# Substitutions in an antibody Fv against a discoidin domain-containing protein

A tryptophan on a target loop, surrounded by side chains from both antibody chains, was the landmark of this site on a discoidin domain-containing protein from Actinomycetes.

Target sequence: MYSVSRANDADPNSYWESANNAFPQSLGADLGSQTTVSRLVLRLPAGWGARTETLSVLTSTDGNSWSTAKASAGYGFDPATGNTVTVTFPATSARHLRVTFTGNTGWPAAQLSDIQAYAS

Starting Fv: VH: EVQLVESGGGLVKPGGSLKLSCAASGFTFSKLEMSWVRQSPEKRLEWVAEVNGSENNKYYPDTLTGRFTISRDNAKNTLYLEMTSLRSEDTAMYYCASEEGDKQYWGQGTLVTVSA VL: DIVMTQSPSSLAVSVGEKVTMSCRSSQSLDTGDGLYSVLAWFQQKPGQSPKMLIYWAKKRASGVPDRFTGSGSGTDFTLTISSVQAEDLAVYYCKQDFYPYTFGGGTKLEIK

Structure prediction before any mutation:
Amino acid sequence: MYSVSRANDADPNSYWESANNAFPQSLGADLGSQTTVSRLVLRLPAGWGARTETLSVLTSTDGNSWSTAKASAGYGFDPATGNTVTVTFPATSARHLRVTFTGNTGWPAAQLSDIQAYAS
Amino acid sequence: EVQLVESGGGLVKPGGSLKLSCAASGFTFSKLEMSWVRQSPEKRLEWVAEVNGSENNKYYPDTLTGRFTISRDNAKNTLYLEMTSLRSEDTAMYYCASEEGDKQYWGQGTLVTVSA
Amino acid sequence: DIVMTQSPSSLAVSVGEKVTMSCRSSQSLDTGDGLYSVLAWFQQKPGQSPKMLIYWAKKRASGVPDRFTGSGSGTDFTLTISSVQAEDLAVYYCKQDFYPYTFGGGTKLEIK
């Protein structure tokens, strides 16, 4: 499991946000070693209102050559389910992840508080 | 209990300025995006401005950019709207609003009238 | 900007009757593979501020009675009140959530 968040201050509501009106925007994560990945769990702060973010998932073994693990699609962050989204894709070996955002209905920028990667 | 209370409305001449306030209580103000929405005498609703919790991002419709400024003071749990170069079409009830979870909170509004 | 058009502009019904009202957008409000439509419905009773009833076209907000149902996708959306109550006297607005946010002109519901 790997987690990327703004929470180095122990605030569970910390989040990353890109510049306004500047889609596409990307957030990268380095898993530390080549790892099998088939599922991401993405979160926004639990107290936020519902929004949809349009995003894709890319993977890389070397940080230079990127493959699309999940094509762009809209994902609903629903406070009724904890503002948590699961993205699944065929298992791939990767060290580096990139989430690329092209839209957000809650704010005109990419937003994310947590990303966790799983082998299964 | 969540409360949002707007104030600062009144009668102002065209070209004038006004600063609205919204006092918030009953939720964690600094964590949430806040917005202003106005309602004309014809009952049309229009989004006016939005600010994120930390106040490092603000957004406005193009038609209001440069005339209206949203701001917040998280220490005082207060949202503001500074309006300049006011026109008769800015006459409206101004509401502050927020969204927490699947709930939306709206104040009761403050009336701004722009008339010669 | 996305234009939101509501119809009818007003209607009057008796308590217990079923009501439908329409909202059309000038472009699709669907996201992704059509899993979500970013359309909300609001109720504004006389002398009150608006209250959200429905988000994502079909999801009832917390505390909203079961008689309120949202439906539709793409550019065509409907709010249905299955059995109107006296307290449902209000103006109903749709709102789309792509930036910039825009509202429909409203449908006024009157009780005979």
């Amino acid at each position: 499991m790997y987690s990327v968040s703004r929470a180095n201050d122990a605030d569970p509501n910390s989040y990353w946000e890109s510049a306004n009106n500047a889609f596409p925007q990307s957030l990268g994560a380095d898993l530390g070693s080549q790892t099998t990945v088939s599922r991401l769990v993405l979160r926004l702060p639990a107290g936020w209102g519902a929004r949809t973010e349009t995003l894709s998932v890319l993977t890389s073994t070397d940080g230079n050559s990127w493959s699309t693990a999940k094509a762009s699609a809209g994902y609903g962050f629903d406070p009724a389910t904890g503002n948590t989204v699961t993205v699944t894709f065929p298992a791939t070996s990767a060290r580096h992840l990139r989430v690329t955002f092209t839209g957000n209905t809650g704010w005109p920028a990419a937003q994310l508080s947590d990303i966790q990667a799983y082998a299964s | 209990e969540v409360q949002l209370v707007e104030s600062g409305g009144g009668l102002v001449k065209p070209g004038g300025s006004l600063k609205l306030s919204c006092a918030a209580s009953g939720f964690t103000f600094s964590k949430l995006e806040m917005s202003w929405v106005r309602q004309s005498p014809e009952k049309r609703l229009e989004w006016v401005a939005e600010v994120n919790g930390s106040e490092n991002n603000k957004y406005y419709p193009d038609t209001l950019t440069g005339r209206f400024t949203i701001s917040r003071d998280n220490a005082k749990n207060t949202l503001y709207l500074e309006m300049t170069s006011l026109r008769s079409e800015d006459t409206a009830m101004y509401y502050c609003a927020s969204e927490e979870g699947d709930k939306q909170y709206w104040g009761q509004g403050t009336l701004v009238t722009v008339s010669a | 900007d996305i234009v939101m058009t509501q119809s009818p502009s007003s209607l009057a019904v008796s308590v217990g009757e079923k009501v439908t009202m329409s909202c059309r957008s000038s472009q699709s409000l669907d996201t992704g593979d059509g899993l979500y439509s970013v359309l909300a419905w609001f109720q504004q009773k006389p002398g009150q501020s608006p209250k959200m009833l429905i988000y994502w076209a079909k999801k009832r907000a917390s505390g909203v009675p079961d008689r309120f149902t949202g439906s539709g996708s793409g550019t065509d959306f409907t709010l249905t009140i299955s059995s109107v109550q006296a307290e449902d006297l209000a103006v109903y607005y749709c709102k789309q959530d792509f930036y910039p946010y825009t509202f429909g002109g409203g449908t006024k519901l009157e009780i005979k």

All structures and binding outcomes here were computed, and none was measured. Numbering is sequential along each chain, and antibody residues are labelled heavy-chain or light-chain. Each step was compared with the current lead, initially the starting Fv.

## 1. Light-chain F98W

In CDR-L3, light-chain F98 rested against target T105. With tryptophan there, the design ranked worse and was dropped. The complex could not be modelled reliably, so the larger ring's fit in this background remained unclear.

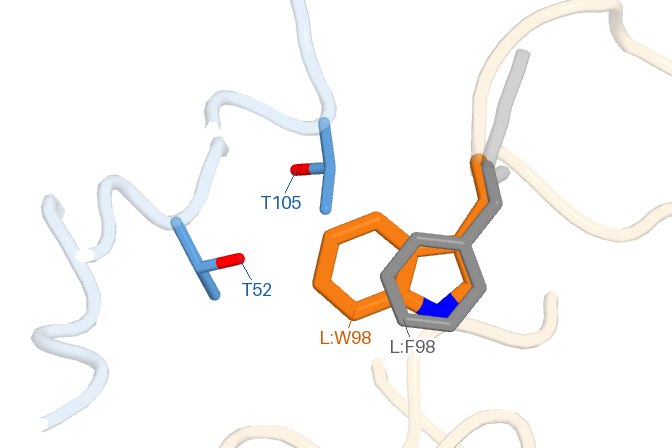
Light-chain F98W near target T52 and T105, with the old side chain gray, the new one orange and target residues blue. These views use one predicted model apiece and draw its polar contacts as dashes; only those that persist from model to model count as bonds in the text.

## 2. Heavy-chain E100S

Heavy-chain E100, in CDR-H3, only grazed target G47. Serine was predicted to diminish binding and was not kept. No dependable pose emerged, and so marginal a contact did not explain the loss.

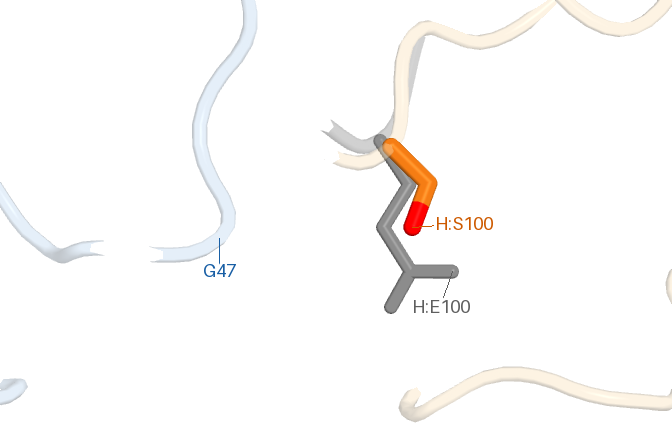
Heavy-chain E100S beside target G47.

## 3. Heavy-chain K31N/L32Q and light-chain W56M

In CDR-H1, heavy-chain K31 lay against target N13 and hydrogen-bonded through its backbone to W48, while heavy-chain L32 brushed target G47 and W48. Light-chain W56, in CDR-L2, covered target A50, R51, G76, F77 and D78.

The trio came out far behind in the prediction, with no trustworthy pose, and was discarded. Flexible methionine may have been a poor replacement for a broad, flat ring, but no substitution was isolated.

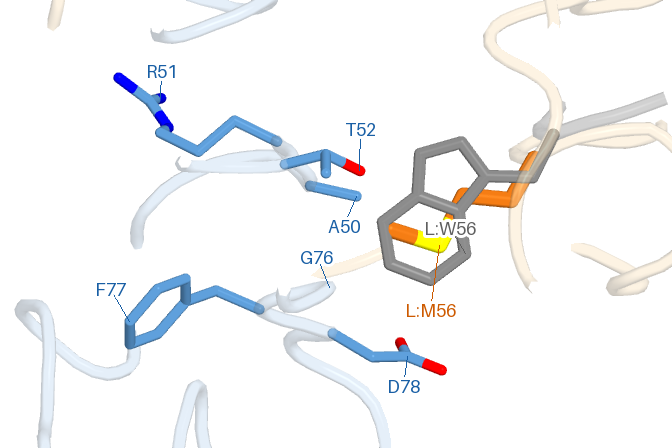
Light-chain W56M with target A50, R51, T52 and G76 to D78.

## 4. Light-chain V38Y

Light-chain V38, in CDR-L1, sat against target T105. The predicted effect of tyrosine was strongly negative, and valine stayed. The binding geometry became uncertain, perhaps because a space suited to a small branched side chain could not hold a ring.

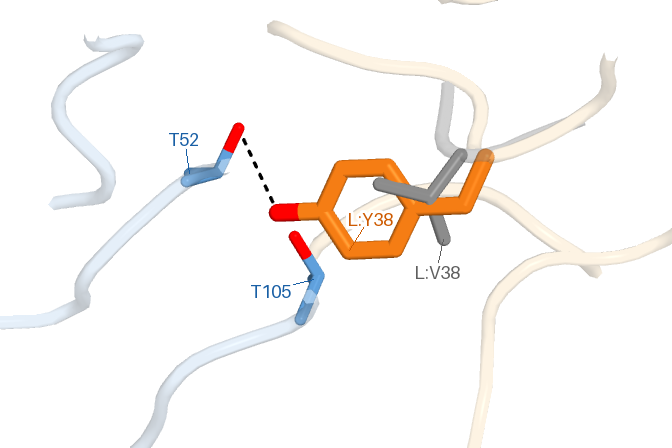
Light-chain V38Y near target T52 and T105.

## 5. Heavy-chain L32Y/E100Y/G101W

Heavy-chain L32 and E100 both skimmed target G47, with L32 also near W48. Heavy-chain G101 made a backbone-to-backbone hydrogen bond with target G47.

This aromatic set ranked far worse and was rejected. No reliable placement was found. The added bulk could have blocked the close approach of the backbones, though the blame could not be assigned to one residue.

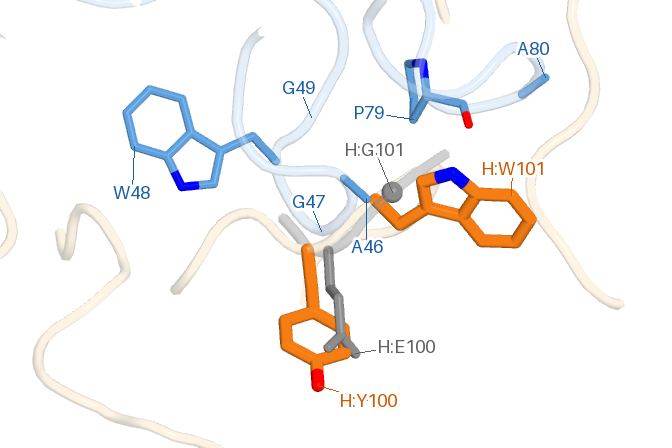
Heavy-chain E100Y/G101W with target A46 to G49, P79 and A80.

## 6. Heavy-chain K31R/N57R

Heavy-chain K31 contacted target N13 and W48. In CDR-H2, heavy-chain N57 hydrogen-bonded to target E17 and lay against N20 and W107, the landmark tryptophan.

The arginines came out behind in the prediction and were not retained. Their arrangement was unresolved. Arginine can pair with glutamate, but may have been too long for one or both positions.

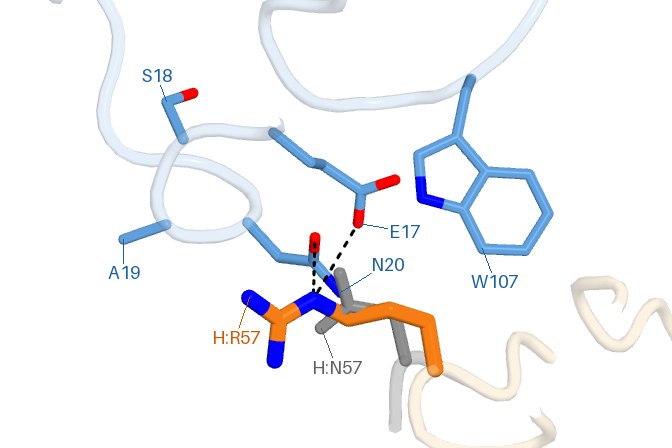
Heavy-chain N57R with target E17 to N20 and W107.

## 7. Light-chain Y101F

Light-chain Y101, in CDR-L3, made only glancing contact with target T105 and G106. Phenylalanine left predicted binding essentially unchanged, so the starting Fv remained the current lead.

The ring stayed just as peripheral, suggesting that the hydroxyl mattered little. Elsewhere, heavy-chain N57 gained a hydrogen bond to target N20, and light-chain W56 reached target T52.

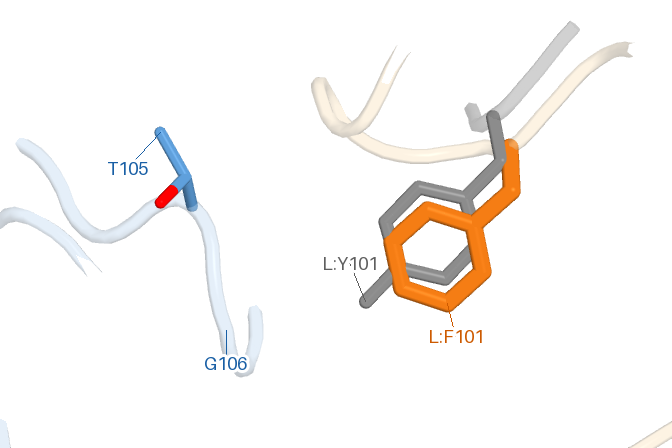
Light-chain Y101F beside target T105 and G106.

## 8. Heavy-chain G53P and light-chain L35K/Y101H

Neither heavy-chain G53 (CDR-H2) nor light-chain L35 (CDR-L1) touched the target consistently, and light-chain Y101 grazed target T105 and G106. Together, the substitutions ranked better and gave a new current lead.

Heavy-chain P53 settled against target Y15, light-chain K35 made no lasting contact, and light-chain H101 only brushed target T105. Heavy-chain N57 added a hydrogen bond to the target S18 backbone, and the extra contacts from step 7 reappeared. Proline may have stiffened its loop, but its contribution was not separated.

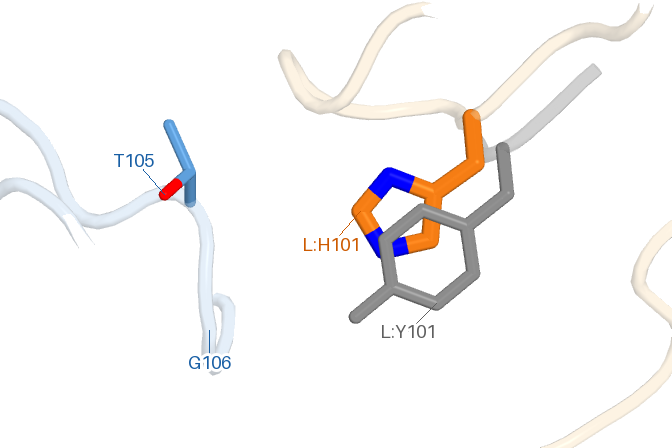
Light-chain Y101H beside target T105 and G106.

## 9. Heavy-chain D102T

Heavy-chain D102, in CDR-H3, just reached target P79. Threonine was predicted to boost binding and joined the current lead.

It nestled against target P79 and A80, nonpolar residues that probably suited its methyl group better than a carboxylate. The gain came although heavy-chain N57 lost its hydrogen bond to target S18 and its packing against N20.

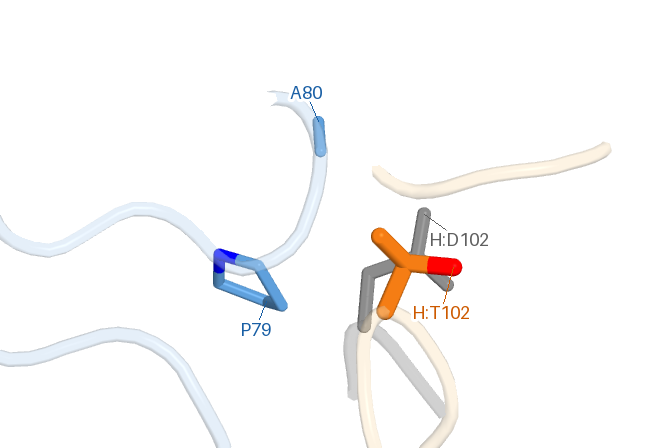
Heavy-chain D102T with target P79 and A80.

## 10. Heavy-chain P53D and light-chain Y55L

Heavy-chain P53 rested on target Y15. Light-chain Y55, a framework residue, lay against target A50 and hydrogen-bonded to D78. The predicted effect was about neutral, and the pair was not adopted.

Heavy-chain D53 kept the contact with target Y15 and added a hydrogen bond, while light-chain L55 lost target D78 and scarcely reached A50. Neighbouring light-chain contacts also shifted. Gains and losses may have cancelled.

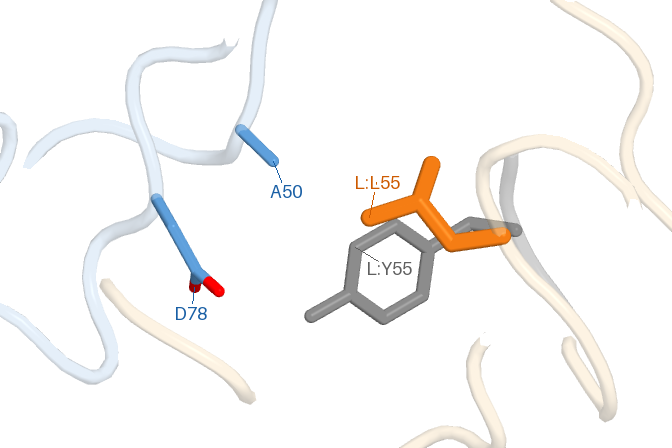
Light-chain Y55L with target A50 and D78.

## 11. Heavy-chain E33Y

Heavy-chain E33, in CDR-H1, formed a salt bridge with target R51, hydrogen-bonded to Q111 and pressed against W107. Tyrosine ranked worse, so glutamate stayed.

The ring contacted target W48 and W107 and hydrogen-bonded to E17 and Q111, but the salt bridge was gone. Heavy-chain N52 also lost touch with target W107. The new contacts apparently could not replace the charge pair.

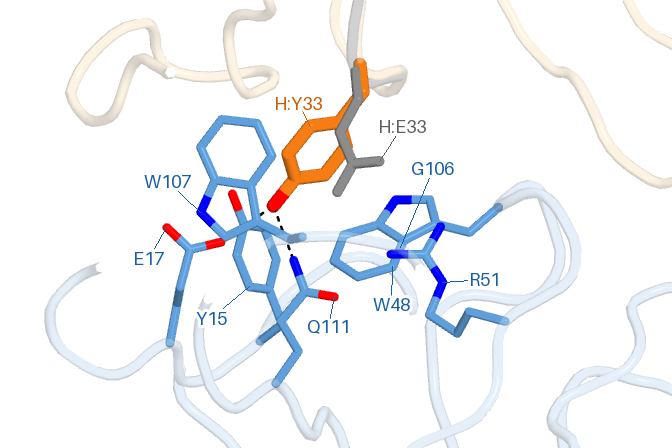
Heavy-chain E33Y with target E17, W48, R51, W107 and Q111.

## 12. Heavy-chain E55D and light-chain Y99W

Heavy-chain E55, in CDR-H2, had no consistent target contact. Light-chain Y99, in CDR-L3, ran along target T105 to P108, hydrogen-bonding to the backbone of G106 and W107. The pair came out ahead in the prediction and was carried forward.

Light-chain W99 covered the same stretch but hydrogen-bonded to the backbone of target N104 and T105, while heavy-chain D55 remained uninvolved. Heavy-chain Y59 engaged target N21, and heavy-chain N52 lost its hydrogen bond to target E17. A better fit of the indole along the loop was plausible, though it was not tested alone.

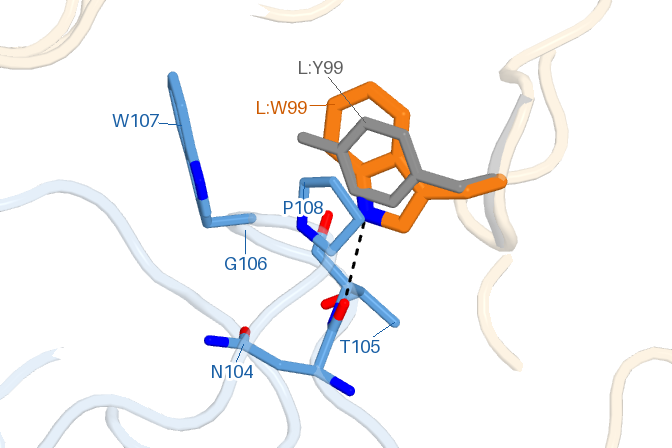
Light-chain Y99W along target N104 to P108.

## 13. Light-chain F98W

In the current lead, light-chain F98 only brushed target T105. The predicted effect of tryptophan was positive, and it was kept.

The larger ring spread over target G103 and T105, and light-chain T31 reached target T54. Since the same substitution ranked worse in step 1, its value appeared to depend on intervening changes, possibly the adjacent light-chain W99.

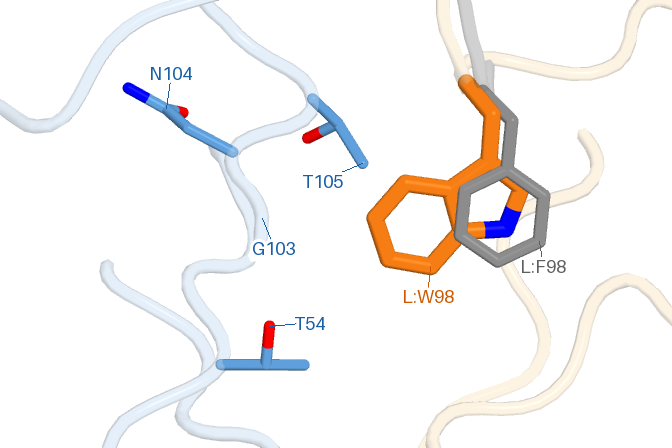
Light-chain F98W with target T54 and G103 to T105.

## 14. Heavy-chain L32D

Heavy-chain L32 lightly touched target G47 and W48. Aspartate was predicted to diminish binding sharply and was rejected.

The faint contacts persisted, and light-chain D97 lost contact with target T105, which hardly explained so large a drop. Leucine may have supported the antibody's own loops, consistent with the poor rankings of the sets containing glutamine or tyrosine here.

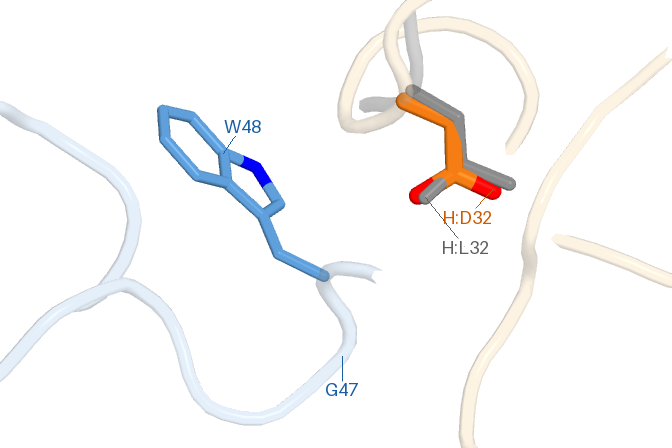
Heavy-chain L32D beside target G47 and W48.

## What the predictions favored

The best design, from step 13, carried heavy-chain G53P/E55D/D102T and light-chain L35K/F98W/Y99W/Y101H. It ranked far better than the start, with a confidently modelled interface.

Final Fv: VH: EVQLVESGGGLVKPGGSLKLSCAASGFTFSKLEMSWVRQSPEKRLEWVAEVNPSDNNKYYPDTLTGRFTISRDNAKNTLYLEMTSLRSEDTAMYYCASEEGTKQYWGQGTLVTVSA VL: DIVMTQSPSSLAVSVGEKVTMSCRSSQSLDTGDGKYSVLAWFQQKPGQSPKMLIYWAKKRASGVPDRFTGSGSGTDFTLTISSVQAEDLAVYYCKQDWWPHTFGGGTKLEIK

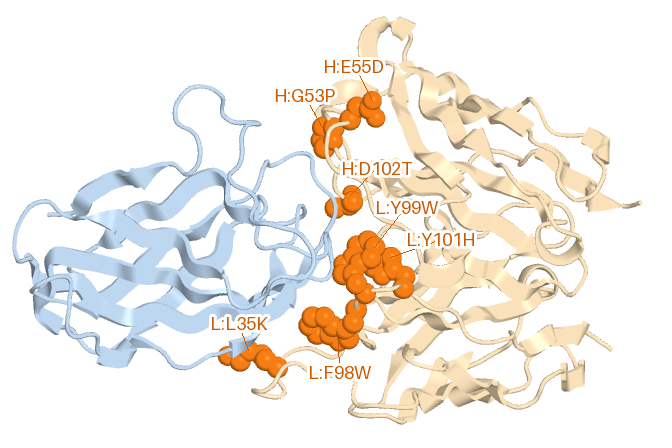
The final complex, with the target pale blue, the Fv pale orange and side chains that differ from the start as orange spheres.

The predictions favored tryptophans at light-chain 98 and 99 along target G103 to P108, with the first helping only in the later background. They also favored glutamate at heavy-chain 33 opposite target R51, and threonine at heavy-chain 102 against target P79 and A80.

Heavy-chain E50, N52 and N57 flanked target W107, heavy-chain G101 paired with the target G47 backbone, and light-chain Y55, W56 and K59 met target D78 through hydrogen bonding, ring packing and a salt bridge. These were sensible to preserve, although none was changed alone.

The predictions argued against bulk at light-chain 38, aromatic crowding near target G47, and arginines at heavy-chain 31 and 57 together. They also favored keeping leucine at heavy-chain 32 and glutamate at heavy-chain 100, despite how little either touched the target.